Student: A phenylalanine on one of the strands stands out in this site on LSm6, an RNA-associated Sm-like protein. The target sequence is: MSLRKQTPSDFLKQIIGRPVVVKLNSGVDYRGVLACLDGYMNIAIEQTEEYVNGQLKNKYGDAFLRGNNVLYISTQKRKV

The starting nanobody is: QVQLVESGGGLVQPGGRLRLSCAASGFTFSANWMFWYRQSPGTERELVATINKSGSVADYGDSVKGRFTISRDNAKTTVYLEMNSLKPEDTATYYCSALIRADQYWGRGTQVTVSS

Folding the sequences together gives this model.
């Protein structure tokens, strides 16, 4: 998706309710449905799965991720 | 119209306790995670506690873990913060908050002052 201008906040607002990957500073990935986030990158995520090195390690229901541990958030890619 | 109204703040001695309440209206309360933040003058607001839709999962800031408990009553559309073993550094305005469709809503806050 190409936009003339899109701030990080605009991106995050567009992905609420969608599947995301949250990469932690530790290198662990959390995959789930983005429920909400605040302006400090504190993240509520639902239907959460923990991945380490591409392998599913745990499933959590609802989880809260502290913003200071978050490296980035991205959408889960789909086959085109 | 979204409304969040905090109550239960006050002046308390170190080691004391308080219970904050936040009455919520104007949105589907049970469909939203709820939050408590606090702010002292000259500082950024900090997240104190959060609770999921059902109340089964909670998270806390490091400085309050073990002393504060967040809970909710979906039938009364109210979220609570039980604060025990209060310290002077807990002195702040406490805000209830909800994040609804990517917009963050705030109450007016309730003052907590911990001083001898």
């Amino acid at each position: 998706m190409s936009l003339r201008k899109q701030t990080p906040s605009d991106f995050l607002k567009q992905i609420i309710g969608r599947p995301v990957v949250v990469k932690l500073n530790s290198g662990v990935d959390y995959r789930g449905v983005l429920a909400c986030l605040d302006g400090y990158m504190n993240i509520a995520i639902e239907q959460t799965e923990e991945y380490v090195n591409g392998q599913l390690k745990n499933k959590y229901g609802d989880a809260f991720l502290r913003g200071n541990n978050v490296l980035y958030i991205s959408t889960q890619k789909r086959k085109v | 119209q979204v409304q969040l109204v905090e109550s239960g703040g006050g002046l308390v001695q170190p080691g004391g306790r308080l219970r904050l309440s936040c009455a919520a209206s104007g949105f589907t309360f049970s469909a939203n995670w709820m939050f408590w933040y606090r702010q002292s003058p000259g500082t950024e607001r900090e997240l104190v506690a959060t609770i999921n839709k059902s109340g089964s999962v909670a998270d806390y800031g490091d400085s309050v873990k073990g002393r504060f408990t967040i809970s909710r009553d979906n039938a009364k559309t109210t979220v609570y913060l039980e604060m025990n073993s209060l310290k002077p550094e807990d002195t702040a305005t406490y805000y209830c908050s909800a994040l609804i469709r990517a917009d963050q809503y705030w109450g007016r806050g309730t003052q907590v002052t911990v001083s001898s």

How does it sit there?

Tutor: All structures and outcomes here come from computer prediction, not measurement. Numbering runs sequentially along each chain; mutated residues are the nanobody's, and the partners they touch are the target's.

That phenylalanine, F64, is surrounded by the nanobody's W33, F35, L47, T50 and D59. The nanobody's CDR3 loop lies over the target's C36, L37 and D38 and reaches K13 on a helix. Each trial is compared with the template, the best design so far.

Student: The first trial is A102Y/Q104L, in CDR3. A102 touches K13, and Q104 grazes D38 and G39. What happens?

Tutor: The predicted effect is negative. Y102 meets I16 instead of K13, L104 only brushes D38, and the nanobody's L99 loses D38. The loop may sit less well, though either mutation could be responsible.

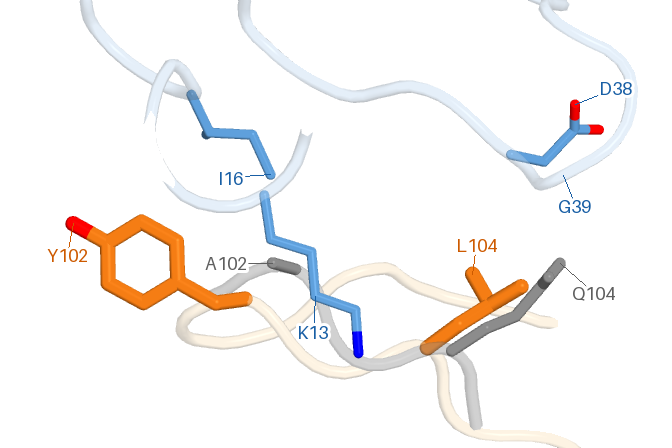
A102Y/Q104L near K13, I16, D38 and G39, with old side chains gray, new ones orange and target residues blue. Dashes in these pictures mark polar contacts in a single prediction; the text counts only contacts that most of the models share.

Student: What about K53R/D59E/L99E? In CDR2, K53 forms a salt bridge with E46, while D59 forms one with R66 and touches F64. L99 rests on C36, L37 and D38.

Tutor: It is inferior by the score. R53 keeps its bridge, but E59 retains only F64, and the nanobody's D62 pairs with R66. E99 touches C36 and hydrogen-bonds to the L37 backbone. A carboxylate may be unwelcome so near the target's acidic D38.

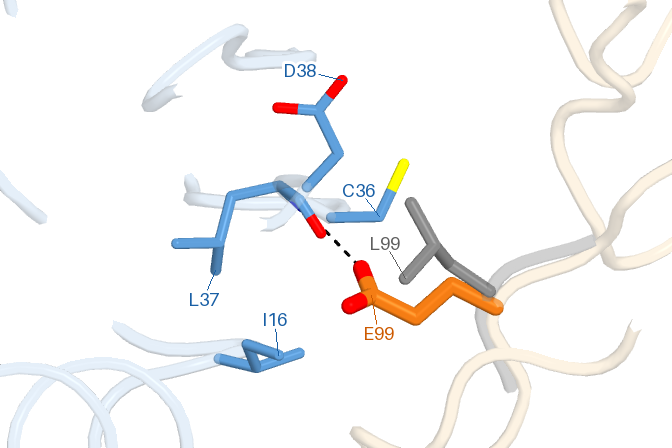
L99E beside target I16, C36, L37 and D38.

Student: And L99I/A102Y/D103L? L99 covers C36 through D38, A102 touches K13, and D103 just skims K13.

Tutor: This is predicted to be helpful and becomes the template. I99 holds C36 and D38, Y102 lies against K13, and L103 has no steady partner. A ring can cover the hydrocarbon stem of a lysine, which may help. Still, A102Y was also in the inferior first trial, and no single mutation can take the credit.

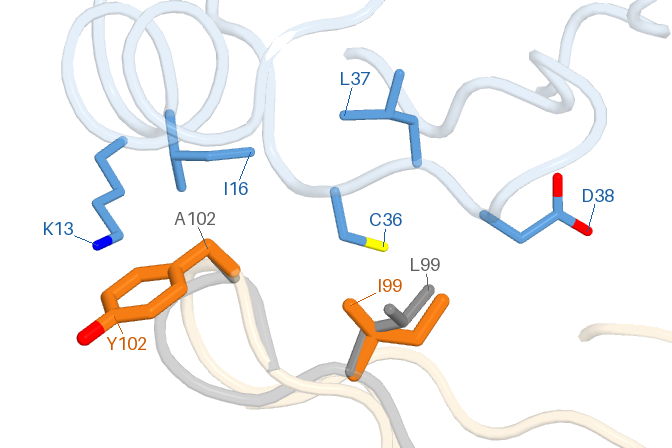
L99I/A102Y with target K13, I16, C36, L37 and D38.

Student: Next is W33Y/I99T. W33, in CDR1, contacts A44, D62, A63 and F64 and hydrogen-bonds to E46. I99 touches C36 and D38.

Tutor: The predicted effect is strongly negative. Y33 hydrogen-bonds to E46 and D62, and T99 to the L37 backbone, but T99 gives up its packing and the nanobody's F35 and L47 lose F64. The new polar bonds apparently cannot repay the lost nonpolar contact.

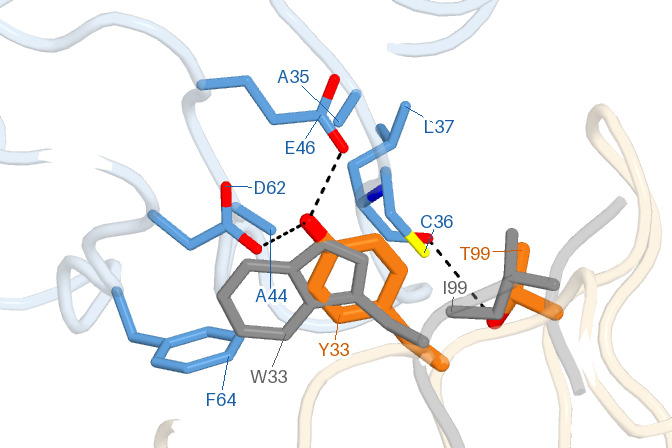
W33Y/I99T among target A35, C36, L37, E46, D62 and F64.

Student: How does T50V/I99F fare? T50, in CDR2, touches F64, and I99 again starts on C36 and D38.

Tutor: It is superior by the score, so both mutations enter the template. V50 keeps F64, and F99 spans C36, L37 and D38. The nanobody's W33 gains C36 and its Y102 gains L12, although its D59 loses the bridge to R66. Valine replaces a hydroxyl with a methyl beside an aromatic ring, and phenylalanine offers a broad, flat face. Either could improve the nonpolar fit.

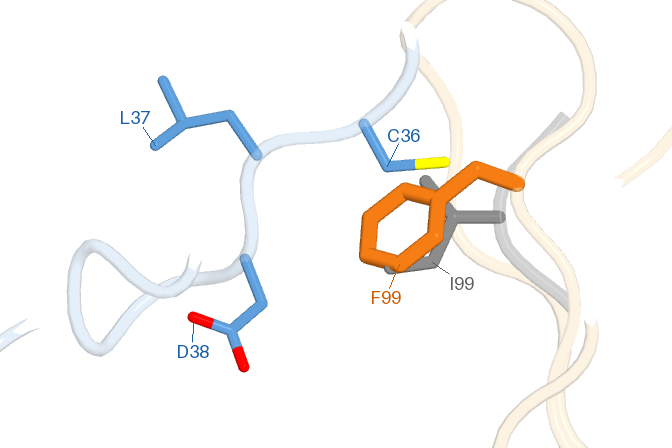
I99F against target C36, L37 and D38.

Student: Then D59V/F99W/Y102W. D59 touches F64, F99 spans C36 through D38, and Y102 meets L12 and K13.

Tutor: That is predicted to be very harmful. All those contacts survive, and W99 even adds L12, so the contacts do not explain it. Two tryptophans might crowd the loop, or the loss of charge at 59 might matter.

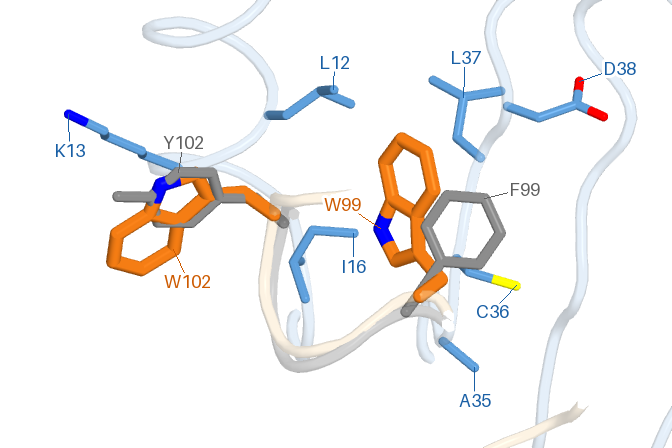
F99W/Y102W with target L12, K13, C36, L37 and D38.

Student: What of N52F/D59S/F99P? N52, in CDR2, touches and hydrogen-bonds to D62; D59 is on F64, and F99 on C36 through D38.

Tutor: By the score, it is far inferior. F52 touches D62 and A63 but cannot make the hydrogen bond, S59 keeps F64, and P99 loses L37. A ring is probably a poor partner for aspartate, and proline may also distort CDR3.

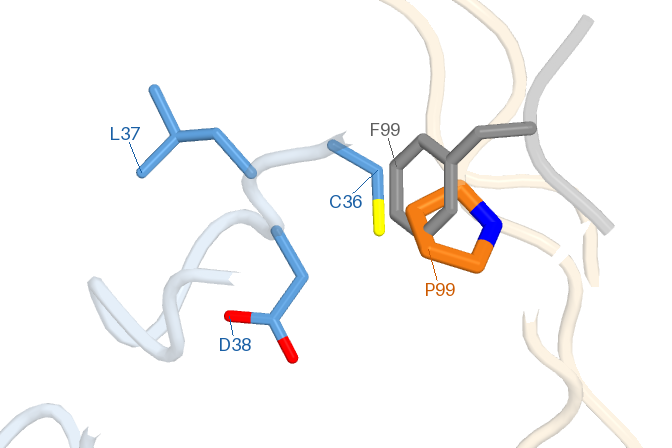
F99P beside target C36, L37 and D38.

Student: Consider W33Y/F35Q/V50A. All three old residues touch F64. W33 and F35 share C36, and W33 also reaches A44, E46, D62 and A63.

Tutor: There is a large negative predicted effect. Y33 again hydrogen-bonds to E46 and D62, and A50 still touches F64, but Q35 scarcely reaches C36 and leaves F64, as does the nanobody's L47. Smaller or more polar side chains likely loosen the cluster around that ring.

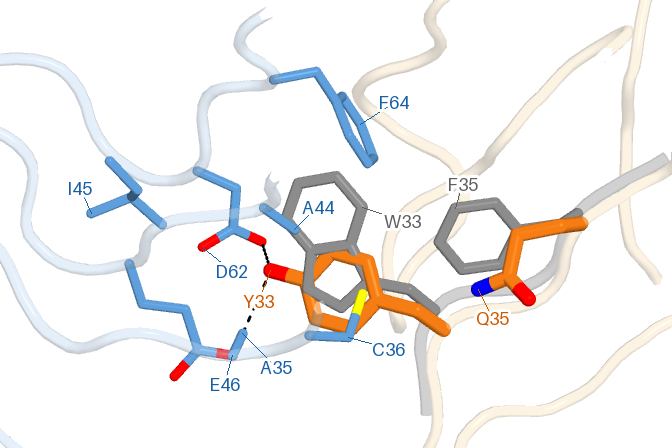
W33Y/F35Q with target C36, A44, E46, D62 and F64.

Student: And V57A/R101Q? V57, in CDR2, leans on D62, while R101, in CDR3, grazes I16 and A35.

Tutor: The pair is predicted to be harmful. A57 has no lasting contact, Q101 only brushes I16, and the nanobody's W33 loses A63. The nanobody's D62 pairs with the target's R66, but its K65 also comes near that positive charge. Even these peripheral residues may help seat the loops.

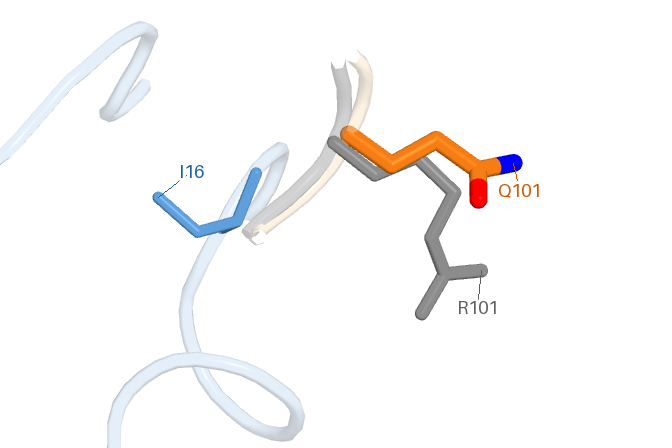
R101Q near target I16.

Student: What follows from W33R/K53H/V57N? W33 bridges C36, A44 and D62 through F64. It and K53 both bond to E46, and V57 touches D62.

Tutor: The variant is much inferior by the score, and its placement is too uncertain for contacts to be read. Arginine might seem suited to the nearby acids, but it lacks tryptophan's broad ring face. Histidine, mostly neutral, would also be a poor salt-bridge partner.

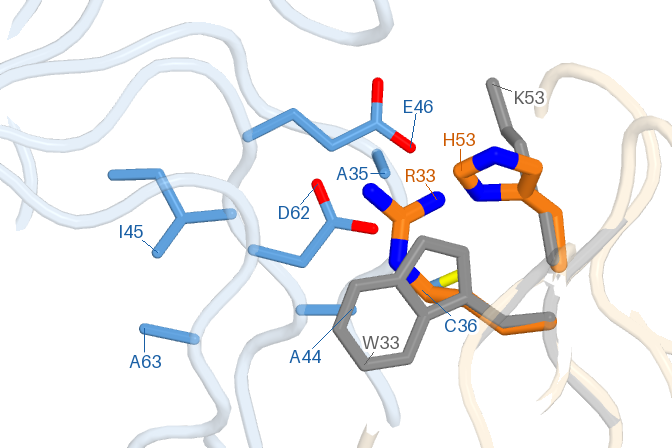
W33R/K53H laid onto the template's pose, near target C36, A44, E46 and D62.

Student: How about W33K/Y102F? W33 has those same partners, and Y102 rests on L12 and K13.

Tutor: The predicted effect is severely negative, and no reliable binding position emerges. Y102F removes only a hydroxyl, so I suspect the charged, flexible lysine on a largely nonpolar patch, though it is not tested alone.

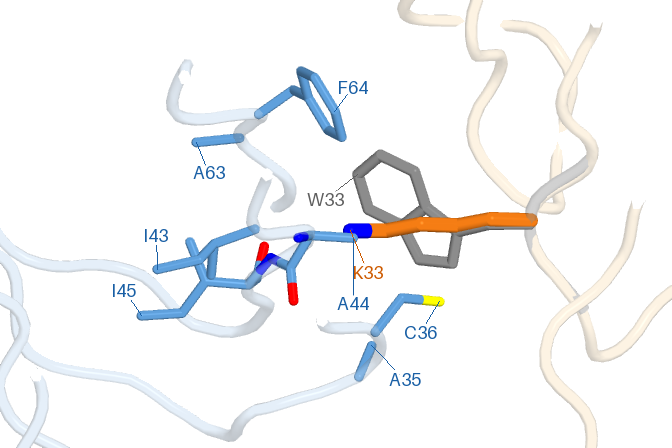
W33K laid onto the template's pose, near target C36, A44, A63 and F64.

Student: Now F35L/F99Y/Y102W. F35 touches C36 and F64, F99 covers C36 through D38, and Y102 touches L12 and K13.

Tutor: These are predicted to be very harmful together. L35 makes no steady contact. Y99 keeps C36 and L37 and hydrogen-bonds to the L37 backbone but loses D38, while W102 trades L12 for I16. Leucine seems to lack the reach needed at 35, despite being nonpolar.

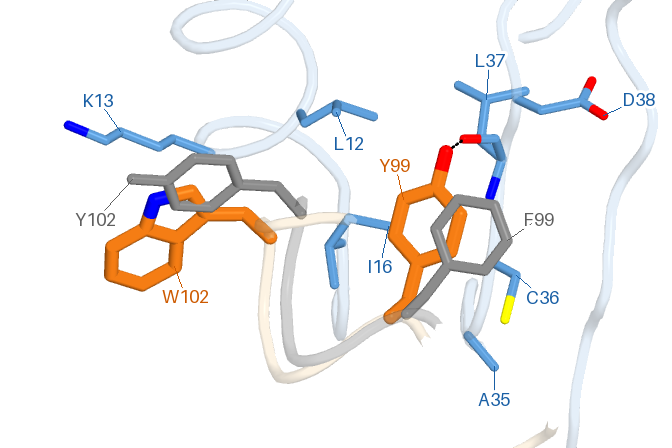
F99Y/Y102W with target L12, K13, I16, C36, L37 and D38.

Student: What does W33L/V50F do? Both old residues touch F64, with W33 also spanning C36, A44, E46, D62 and A63.

Tutor: It comes out far inferior by the score, with no trustworthy arrangement of the complex. Leucine has neither the area of tryptophan nor a donor for E46, and a ring at 50 may overfill the space beside F64.

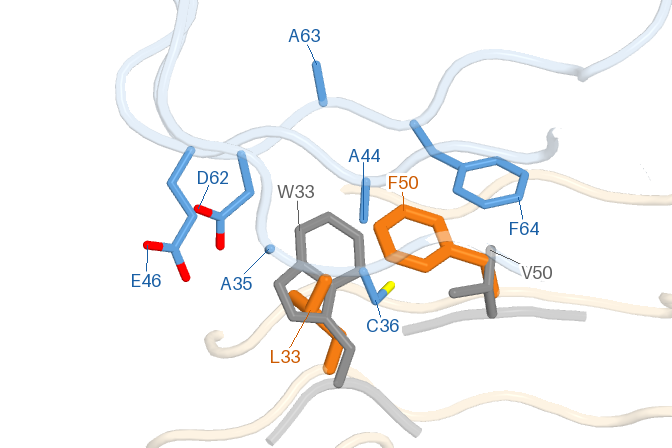
W33L/V50F laid onto the template's pose, near target C36, A44, E46 and F64.

Student: And D59E/F99N/Y102W? D59 sits on F64, F99 on C36 through D38, and Y102 on L12 and K13.

Tutor: The predicted effect is negative and large. E59 keeps F64, but N99 retains only C36 and W102 only K13. A small amide probably covers this strand poorly. Y102W has appeared repeatedly in much inferior variants, though always with a mutation at 99.

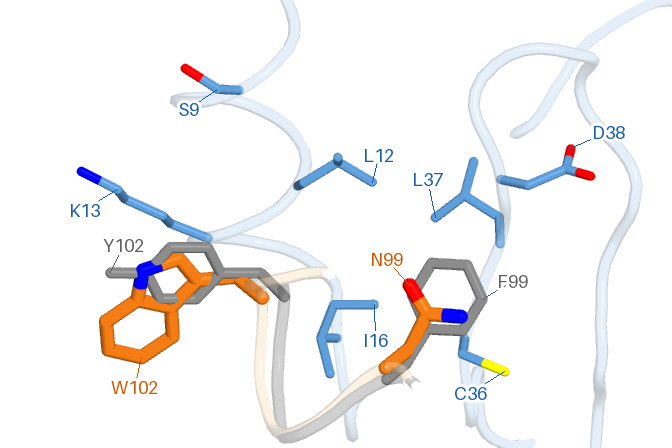
F99N/Y102W with target L12, K13, C36, L37 and D38.

Student: Take F35Y/F99V. F35 contacts C36 and F64, and F99 contacts C36, L37 and D38.

Tutor: The combination is predicted to be very harmful. Y35 keeps both partners, but V99 reaches only C36, and the nanobody's Y102 loses L12. Valine is probably too short, and burying a hydroxyl at 35 may add a cost.

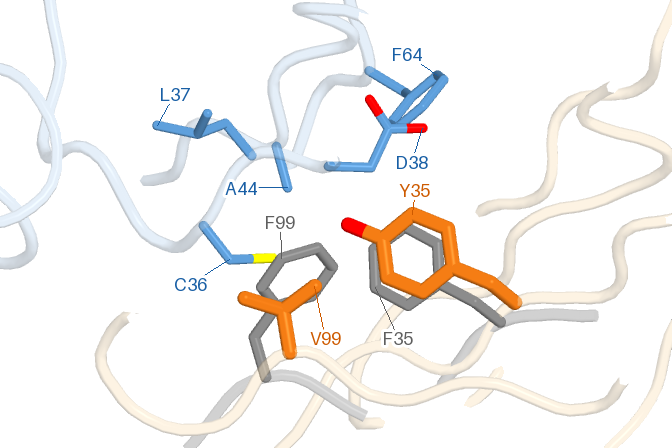
F35Y/F99V with target C36, L37, D38, A44 and F64.

Student: What about Y102E/Q104R? Y102 lies on L12 and K13, and Q104 just brushes D38.

Tutor: This one is inferior by the score. The charges look complementary to the target's K13 and D38, yet neither salt bridge forms. E102 touches I16, R104 hydrogen-bonds to the L37 backbone, and the nanobody's F99 exchanges L37 and D38 for I16. The loop seems to shift away from its better fit.

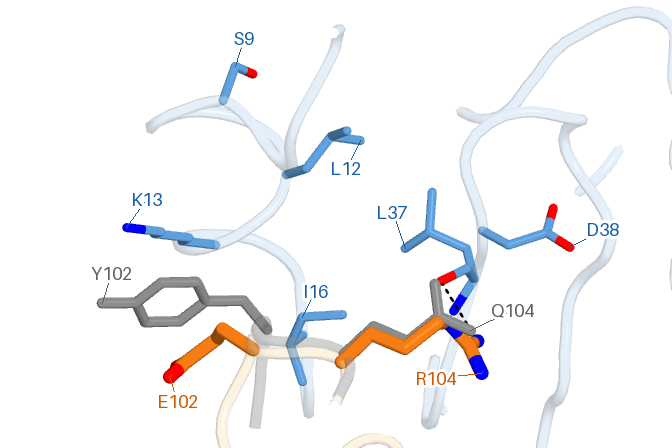
Y102E/Q104R with target L12, K13, I16, L37 and D38.

Student: And F99L/Y102S, where F99 covers C36 through D38 and Y102 covers L12 and K13?

Tutor: The predicted effect is strongly negative. L99 holds only C36, and S102 only K13. Leucine reached L37 and D38 in the starting design, so its fit seems to depend on its neighbours. Removing both rings likely leaves the strand and helix poorly covered.

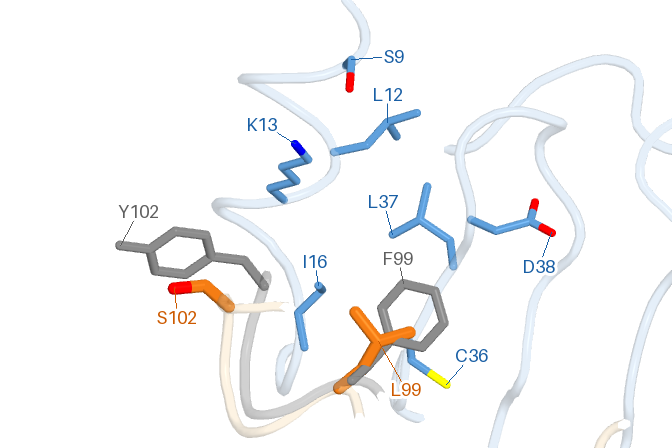
F99L/Y102S with target L12, K13, C36, L37 and D38.

Student: How does W33F/Y102A do? W33 hydrogen-bonds to E46 and touches C36, A44 and D62 through F64, while Y102 meets L12 and K13.

Tutor: It is predicted to be very harmful. F33 touches much the same patch but cannot hydrogen-bond to E46, the nanobody's F35 and L47 lose F64, and A102 keeps only K13. Tyrosine at 33 also came with losses around F64, suggesting that tryptophan's shape helps position its neighbours.

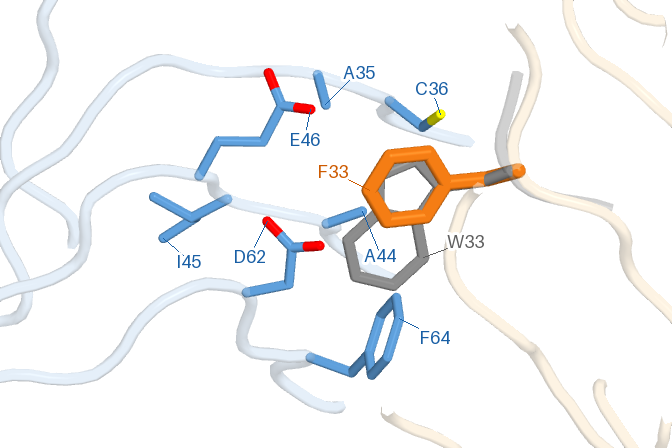
W33F among target A35, C36, A44, E46, D62 and F64.

Student: What about F35Y/R101K? F35 touches C36 and F64, and R101 skims I16 and A35.

Tutor: By the score, it is far inferior. Y35 keeps its partners, K101 grazes I16, and the nanobody's W33 loses C36. Such small contact changes hardly explain the drop. Both F35Y variants fare badly, hinting at an unwelcome buried hydroxyl, but both R101 variants are inferior too.

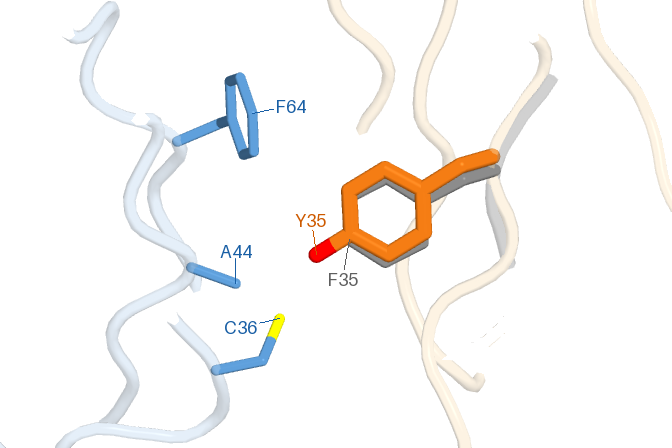
F35Y with target C36, A44 and F64.

Student: Which design is best overall?

Tutor: The template from the fifth trial, which differs from the start by T50V/L99F/A102Y/D103L. It is far superior to the start by the score, and its interface is predicted confidently, though real binding remains unknown. Its sequence is: QVQLVESGGGLVQPGGRLRLSCAASGFTFSANWMFWYRQSPGTERELVAVINKSGSVADYGDSVKGRFTISRDNAKTTVYLEMNSLKPEDTATYYCSAFIRYLQYWGRGTQVTVSS

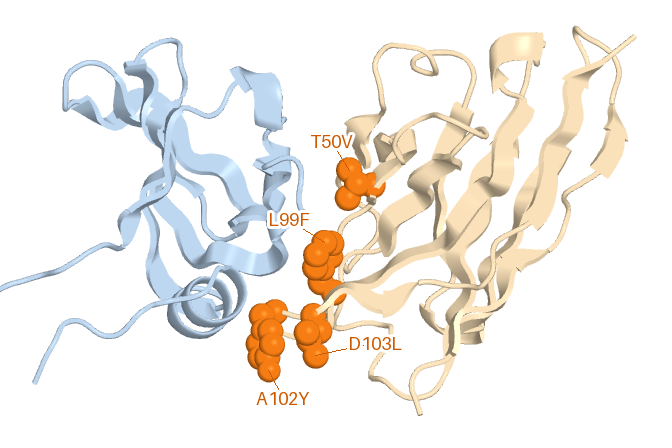
The final complex, with the target pale blue, the nanobody pale orange and side chains that differ from the start as orange spheres.

Student: So what does this target want from a binder?

Tutor: The predictions favor close nonpolar cover for the target's F64 and C36. On the nanobody, that means tryptophan at 33, which also hydrogen-bonds to E46, phenylalanine at 35 and compact valine at 50, supported by L47. In CDR3 they favor phenylalanine at 99 across the target's C36, L37 and D38, and tyrosine at 102 against its L12 and K13. Around this core, the best design keeps polar pairs: the nanobody's K53 with the target's E46, N52 with D62, and Y37 with D38.

They disfavor replacing the nanobody's W33 or F35, even with other aromatics, putting small or polar residues at 99, and enlarging 99 or 102 to tryptophan. Extra hydrogen bonds or seemingly matched charges do not appear to make up for lost packing. Since every trial combines mutations, these preferences are inferences from patterns, with no position tested alone.